An arginine projects from a helix of this bacterial DUF4160 domain-containing protein, offering a binder both a positively charged tip and a long carbon stem to lie against. Around it, the helix and nearby strands and proline-bearing loops form the site for a designed antibody Fv. All structures and binding effects described here were predicted, and none was measured.

The target sequence: MPTVLRVGPYRFYFYSEEGKEPPHVHVEAGEKKAKYWITPVELQKNEGFRSGERREIEQILHQNLTSILSKWNEYFKINTD

The starting Fv: VH: QVQLQESGPGLVKPSETLSLTCTVSGFTIDNAIWHWVRQAPGKGLEWLGVIGEFGYTFYNTPFTSRLTISVDTSKNQFSLKLSSVTAADTAVYYCARAKSGGFDHWGQGTLVTVSS VL: EIVLTQSPDFQSVTPKEKVTITCRASQSRYLYLHWYQQKPDQSPKLLIKHATKKESGIPSRFSGSGSGTDFTLTINSLEAEDAATYYCQQNFGLPQTFGQGTKLEIK

Predicted complex (target, then binder):
């Protein structure tokens, strides 16, 4: 489960099982966890993050979206034409 | 039960701004992401863009300079403005909600005609 | 951008026939392709999501199959009410895109 990005208390990482999903990222901070789709950015599951934290997380995702997508494509060996 | 309803002027003059509002009921708009899709008469569906809970948007490439999507949580509404319209922007405009990609809720659609 | 190409563009069909509509993606979508039915003057209606998962209330004659780049919508004994335009749609990439549509008419 490779780390994609760390900003403040937040660790962003990839996790995907067999049966591929749309591009997404997991985020954790202590015991808090969430899953976000990234094409477009959409909260899929939230375990413990409050609205203010979710605003920060979305800001980080939007600021780094191109880099995260590039890393997703590389990690899962997805080529664009 | 989520319901969406588009509203706005049905006729817009060339070079002016097309402005539409989607009113959402049965769900609080500040907890979801919301899409605009259009369909020119006799043509296929075209995705325009999306807005999220905190106001972040993504627009389809041809529209990045002309399209503004906004949200008003106090009215449970989100809106579309498309500037500098031409006859090519004549279409039925839909607002829609997606869950994991599939558009499972659509408004009824509103025809906007661009004509002198 | 992901291009979705449907085939055929148009088909005139007889009731009770089996109808097959294809959607080819320019890059793999894995299972993240969706099918819609649109009757004249109506909003699109989601039929199938994630290639194979029928939505609630969709008749058993509809099925979806495929993965990766090649996807199929099948109607196994067409009814007159199935005359409509059918679209595929993908959400595994931005911008989100639709196929050009397949129009079915009843003979």
């Amino acid at each position: 489960m490779p780390t994609v990005l760390r900003v403040g208390p937040y660790r962003f990482y990839f996790y995907s099982e067999e049966g591929k999903e749309p591009p997404h990222v997991h985020v954790e901070a202590g015991e808090k966890k969430a899953k976000y789709w990234i094409t477009p950015v959409e909260l899929q599951k939230n375990e413990g993050f409050r609205s203010g934290e979710r605003r920060e997380i979305e800001q980080i995702l939007h600021q780094n979206l191109t880099s995260i997508l590039s890393k997703w494509n590389e990690y899962f060996k997805i080529n664009t034409d | 039960q989520v319901q969406l309803q588009e509203s706005g002027p049905g006729l817009v003059k060339p070079s002016e701004t097309l402005s539409l509002t989607c009113t959402v009921s049965g769900f609080t708009i500040d907890n979801a992401i919301w899409h605009w899709v259009r369909q020119a008469p006799g043509k296929g569906l075209e995705w325009l863009g999306v807005i999220g809970e905190f106001g972040y948007t993504f627009y389809n490439t041809p529209f990045t300079s002309r399209l503004t999507i906004s949200v008003d949580t106090s009215k449970n509404q989100f809106s579309l403005k498309l500037s500098s319209v031409t006859a090519a922007d004549t279409a039925v405009y839909y607002c829609a909600r997606a869950k994991s990609g599939g558009f499972d809720h659509w408004g009824q659609g509103t025809l906007v005609t661009v004509s002198s | 951008e992901i291009v979705l190409t449907q085939s055929p563009d148009f088909q005139s069909v007889t009731p009770k026939e089996k109808v097959t509509i294809t959607c080819r993606a320019s890059q793999s979508r894995y299972l993240y392709l969706h099918w819609y039915q649109q009757k004249p003057d109506q909003s699109p209606k989601l039929l199938i999501k994630h290639a194979t998962k029928k939505e609630s209330g969709i008749p058993s004659r509809f099925s979806g199959s495929g993965s990766g780049t090649d996807f199929t919508l099948t109607i196994n004994s067409l009814e007159a009410e199935d005359a409509a335009t059918y679209y595929c749609q993908q959400n595994f990439g931005l911008p989100q895109t639709f196929g050009q549509g397949t129009k079915l008419e009843i003979k």

Residues are numbered sequentially along each chain, not by an antibody scheme. At the start, that arginine, target R54, formed a salt bridge with heavy-chain E53, while heavy-chain F54 and Y56 lay along the same helix. The light chain covered the target loops around P22 and P40. Each design was compared with the incumbent, the best one so far.

The first design combined heavy-chain F54Q and K99Y, and computed binding went down sharply. F54, in CDR-H2, had rested against target R54, R55 and E58, while K99, in CDR-H3, only grazed target E42. The variant had no reliable pose. Losing the ring is a plausible cause, but the pair was not separated.

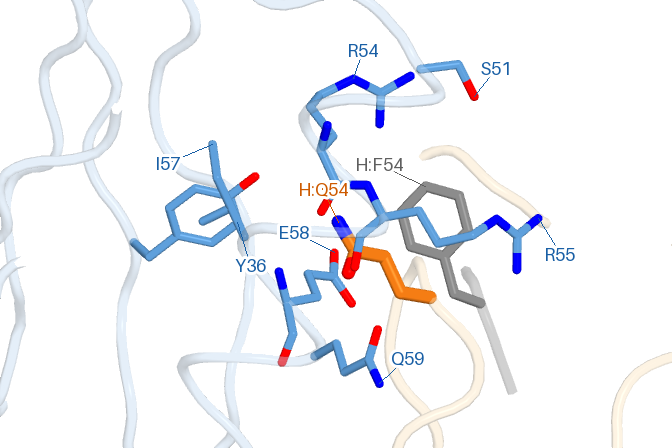
Heavy-chain F54Q overlaid on the incumbent's pose near target R54, R55 and E58, with the old side chain gray, the new one orange and target residues blue. The close-ups each come from a single predicted structure, whose polar contacts are dashed; the text counts only contacts that most of the models share.

Heavy-chain I33K with S100I brought a large predicted loss. I33, in CDR-H1, had packed against target E42, and S100, in CDR-H3, had lightly touched target W37 and E42. A lysine might seem a natural partner for that glutamate, but no dependable arrangement of the complex emerged to support the idea.

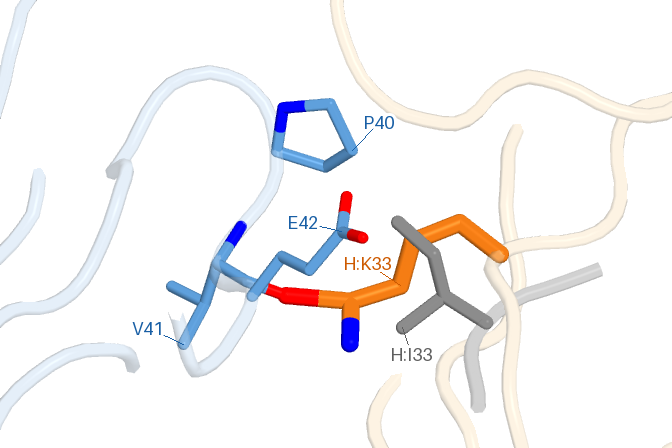
Heavy-chain I33K beside target P40, V41 and E42.

Heavy-chain I33L alone came out far behind in the prediction. The Fv could no longer be placed with confidence. Leucine matches isoleucine in size and greasiness but branches farther from the backbone, so the fit against target E42, or the shape of CDR-H1, may depend on that geometry.

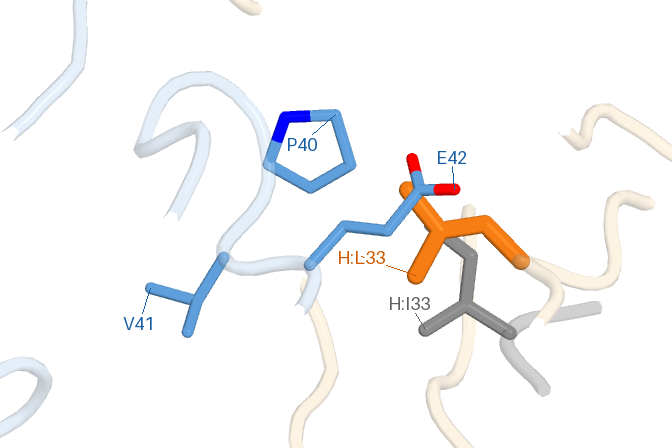
Heavy-chain I33L overlaid on the incumbent's pose near target P40, V41 and E42.

With heavy-chain F54E, predicted affinity was much lower. Glutamate could in principle pair with target R54 or R55, yet no convincing pose appeared. It probably gave up a flat surface suited to the arginine stems while bringing negative charge close to target E58.

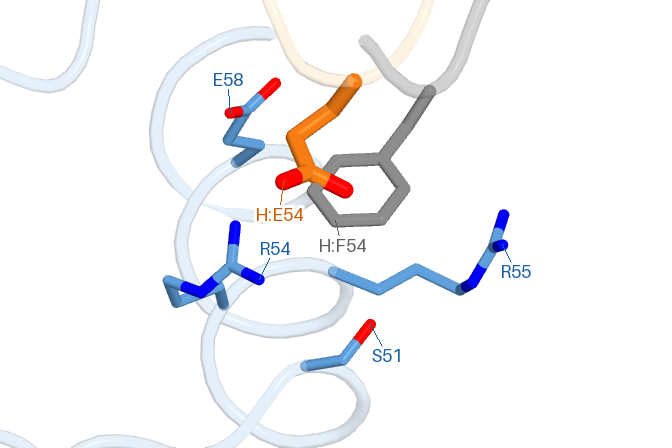
Heavy-chain F54E overlaid on the incumbent's pose near target R54, R55 and E58.

Heavy-chain F54L greatly reduced predicted binding. Leucine kept the position hydrophobic, but the packing on the target helix gave way to an uncertain pose. This suggests that the breadth of the phenyl ring mattered as well as its nonpolar character.

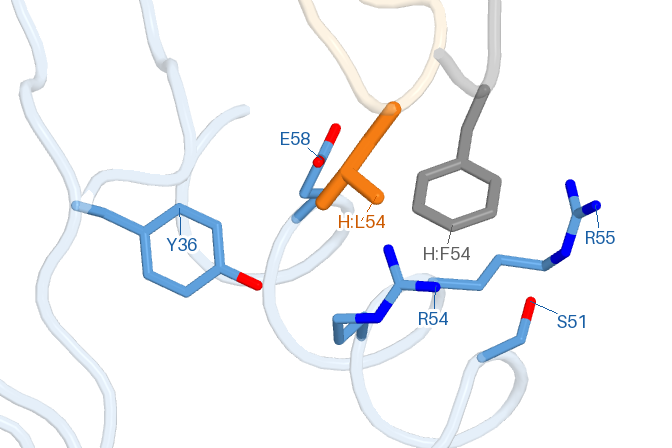
Heavy-chain F54L overlaid on the incumbent's pose near target R54, R55 and E58.

The next design paired heavy-chain F54Y with Y56N, for a large predicted loss. Y56 had lain against target E58, Q59 and H62, farther along the helix than F54, and the variant found no trustworthy placement. The hydroxyl added at 54, the ring removed at 56, or both could have been responsible.

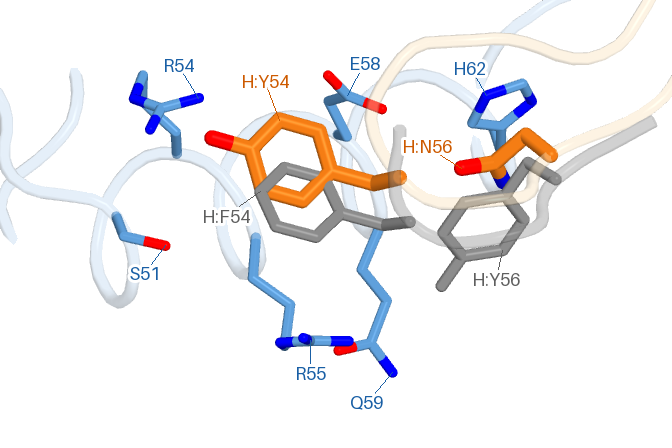
Heavy-chain F54Y and Y56N overlaid on the incumbent's pose along target R54, R55, E58, Q59 and H62.

Heavy-chain I33Y and S100Y together came out behind in the prediction. Y33 kept the contact with target E42, added packing on target L43, and hydrogen-bonded to the L43 backbone and to target E58. Heavy-chain Y100 met target Q44 instead of brushing W37 and E42. The pose also shifted, so making room for the larger rings may have cost more than the new contacts returned.

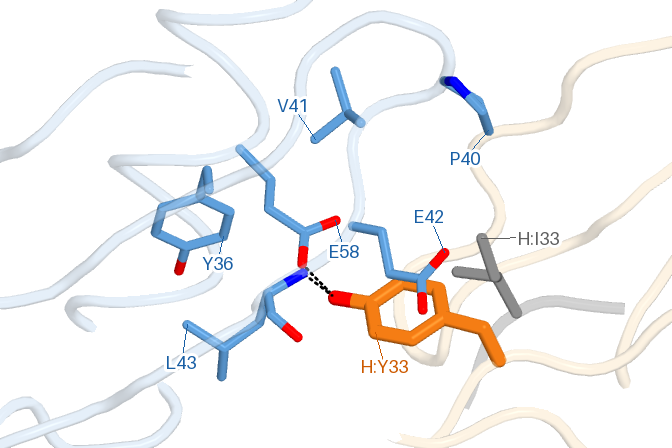
Heavy-chain I33Y among target E42, L43 and E58.

Light-chain N91T left predicted binding essentially unchanged. This CDR-L3 asparagine had only skimmed target T39, and threonine made no lasting contact, so there was apparently little to lose. The starting design remained the incumbent.

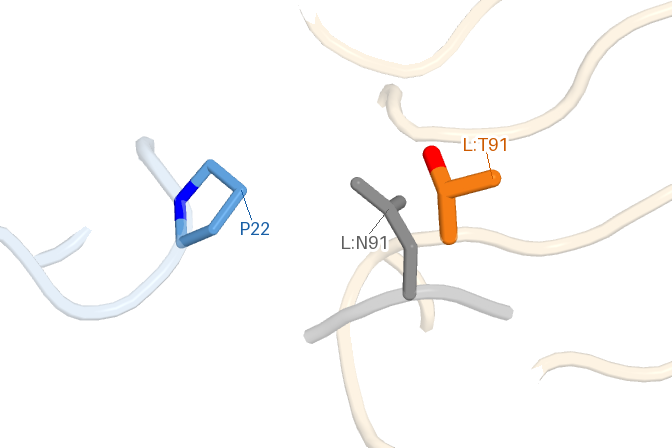
Light-chain N91T near target P22.

Combining heavy-chain F54S with light-chain F92Y sent computed binding steeply down. F92, in CDR-L3, had sat against target P22 and P23, but the pose was too uncertain to show what tyrosine did there. Serine offers little of the surface that heavy-chain F54 laid on the helix, which could explain the result, though neither substitution was tested alone.

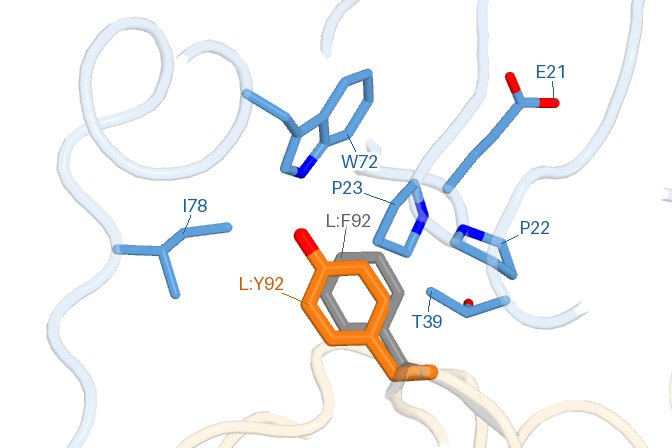
Light-chain F92Y overlaid on the incumbent's pose near target P22, P23 and T39.

Heavy-chain S100D gave much lower predicted affinity. Serine had only brushed target W37 and E42, yet with aspartate the complex had no reliable arrangement. Repulsion from E42 may have contributed, and space may also be tight, since every design with a larger residue here fell behind.

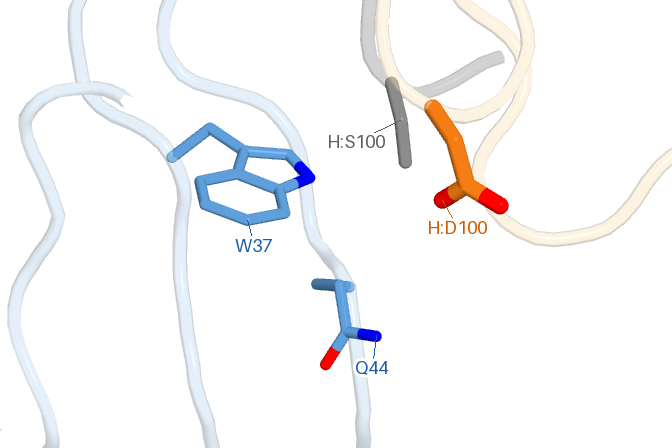
Heavy-chain S100D overlaid on the incumbent's pose near target W37 and Q44.

Light-chain Y32A produced a large predicted gain. The CDR-L1 tyrosine had contacted target E21 and P22, whereas alanine touched only P22. Elsewhere, light-chain F92 lost its packing on target P22, heavy-chain F58 gained packing on target L65, and light-chain N91 formed hydrogen bonds with target T39 involving the backbone of each residue. The bulky tyrosine may have propped the partners apart, so that trimming it let other parts of the interface settle. This design became the incumbent, and Y32A was carried forward.

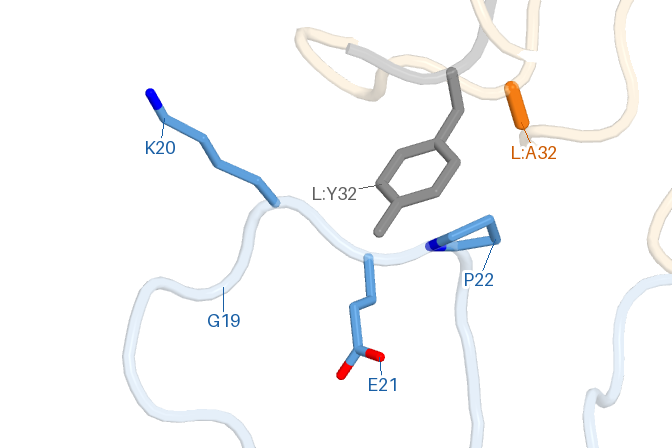
Light-chain Y32A beside target G19, K20, E21 and P22.

Heavy-chain F54L, tried on the new incumbent, came out far behind in the prediction. The phenylalanine had still rested on target R54, R55 and E58, and leucine again left the pose in doubt. The light-chain change had apparently not eased the need for this ring.

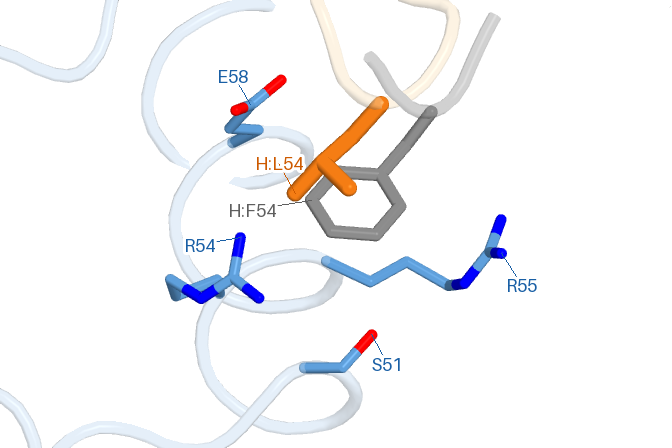
Heavy-chain F54L overlaid on the incumbent's pose near target S51, R54, R55 and E58.

With heavy-chain F54E and light-chain F92S, predicted binding was greatly reduced, and the Fv had no dependable placement. By then F92 only grazed target P23 and T39, while F54 lay against the helix. F54E is the likelier cause, having been very costly alone in the starting design, though F92S may have contributed.

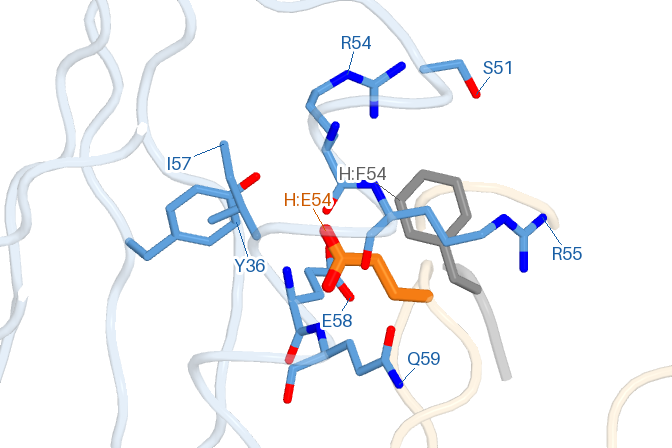
Heavy-chain F54E overlaid on the incumbent's pose near target R54, R55, E58 and Q59.

Heavy-chain G102A with light-chain L31S improved predicted binding. Neither glycine nor alanine at this CDR-H3 position kept in touch with the target. In CDR-L1, L31 had skimmed target K20, and serine made no lasting contact. Light-chain N91 also lost its hydrogen bond to the target T39 backbone, so the contacts do not explain the gain. Alanine might stiffen its loop, and serine might suit solvent better than leucine, but neither was isolated. Both substitutions joined Y32A in the new incumbent.

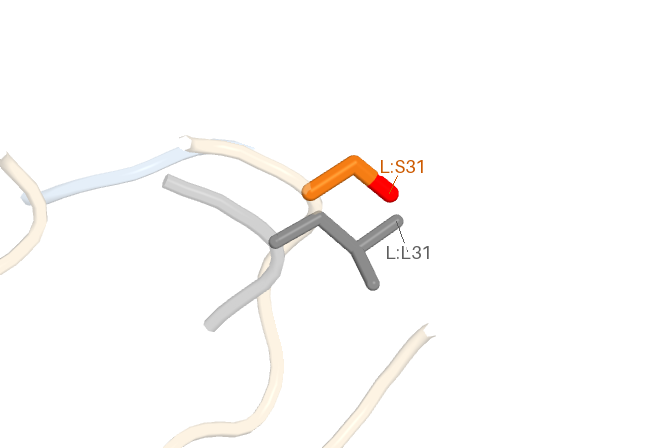
Light-chain L31S, with no target residue close enough to be drawn.

Heavy-chain F54D led to a large predicted loss. Replacing the ring that covered target R54, R55 and E58 with a short acid left no credible pose. As with glutamate, any attraction to the arginines seemed unable to make up for the missing surface.

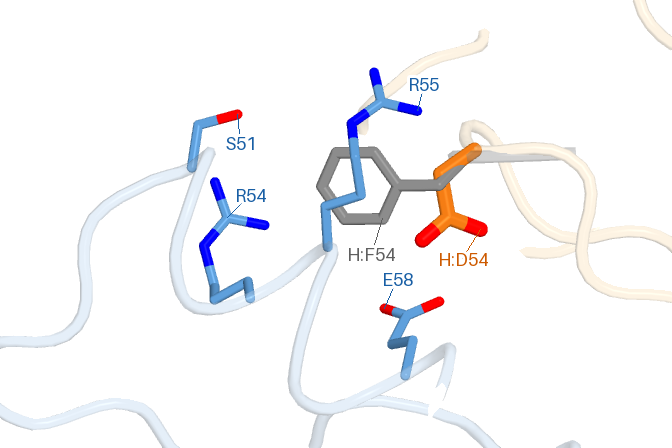
Heavy-chain F54D overlaid on the incumbent's pose near target R54, R55 and E58.

With heavy-chain E53R, computed binding went down. This CDR-H2 glutamate had formed the salt bridge with target R54, although it also sat near the like charge of target E58. Arginine gave up the bridge and only brushed E58, while heavy-chain I33 gained contact with target P40. The bridge was probably worth more than relief from the neighboring acid.

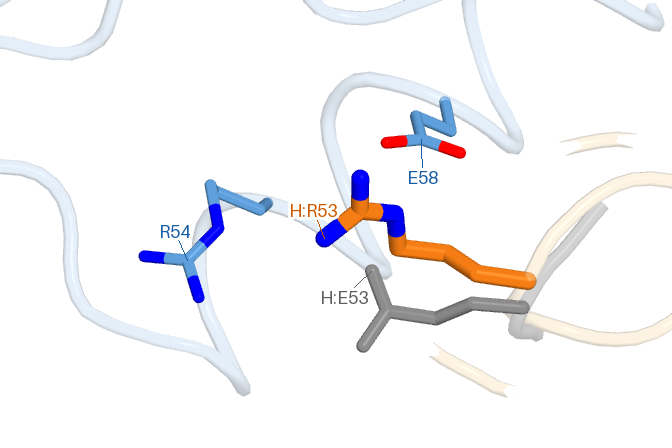
Heavy-chain E53R near target R54 and E58.

The best design overall carried light-chain Y32A and L31S with heavy-chain G102A, and it came out far ahead of the start in the prediction, with a confidently modelled interface.

The final Fv: VH: QVQLQESGPGLVKPSETLSLTCTVSGFTIDNAIWHWVRQAPGKGLEWLGVIGEFGYTFYNTPFTSRLTISVDTSKNQFSLKLSSVTAADTAVYYCARAKSGAFDHWGQGTLVTVSS VL: EIVLTQSPDFQSVTPKEKVTITCRASQSRYSALHWYQQKPDQSPKLLIKHATKKESGIPSRFSGSGSGTDFTLTINSLEAEDAATYYCQQNFGLPQTFGQGTKLEIK

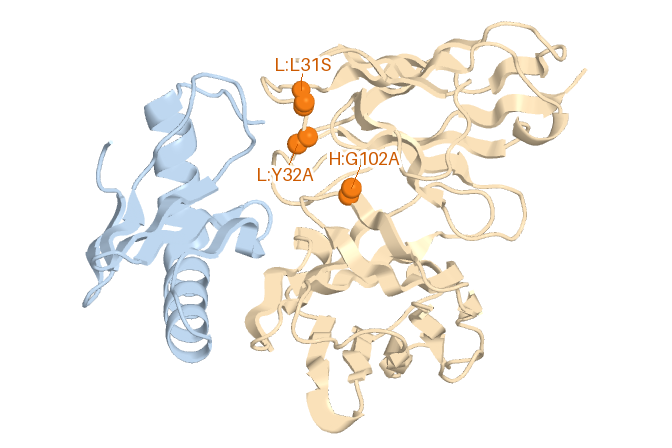
The whole final complex, with the target pale blue, the binder pale orange and the side chains that differ from the start as orange spheres.

Against this target, the predictions favor an acid and aromatic rings along the helix. Heavy-chain E53 paired with target R54, and heavy-chain F54 covered target R54, R55 and E58. Every design that replaced F54 fell far behind, including single changes to leucine or an acid. Heavy-chain Y56 and F58 extended the packing toward target H62 and L65, though neither was tested alone. Beside target E42, the predictions favor isoleucine at heavy-chain 33 and a small, neutral serine at heavy-chain 100, which in the final model hydrogen-bonded to target W37 and, through its own backbone, to E42. Extra bulk or charge at those two positions looks best avoided.

On the target's loops, the predictions favor a small residue at light-chain 32, with alanine against target P22, along with the pair of light-chain S31 and heavy-chain A102. In the final model, light-chain Y30 spanned target K20 through P23 and hydrogen-bonded to target W72, the light-chain N91 backbone bonded to target T39, and nonpolar light-chain L94 and heavy-chain V50 met target P40. A bigger side chain should not be assumed to help here, since the largest predicted gain came from trimming one.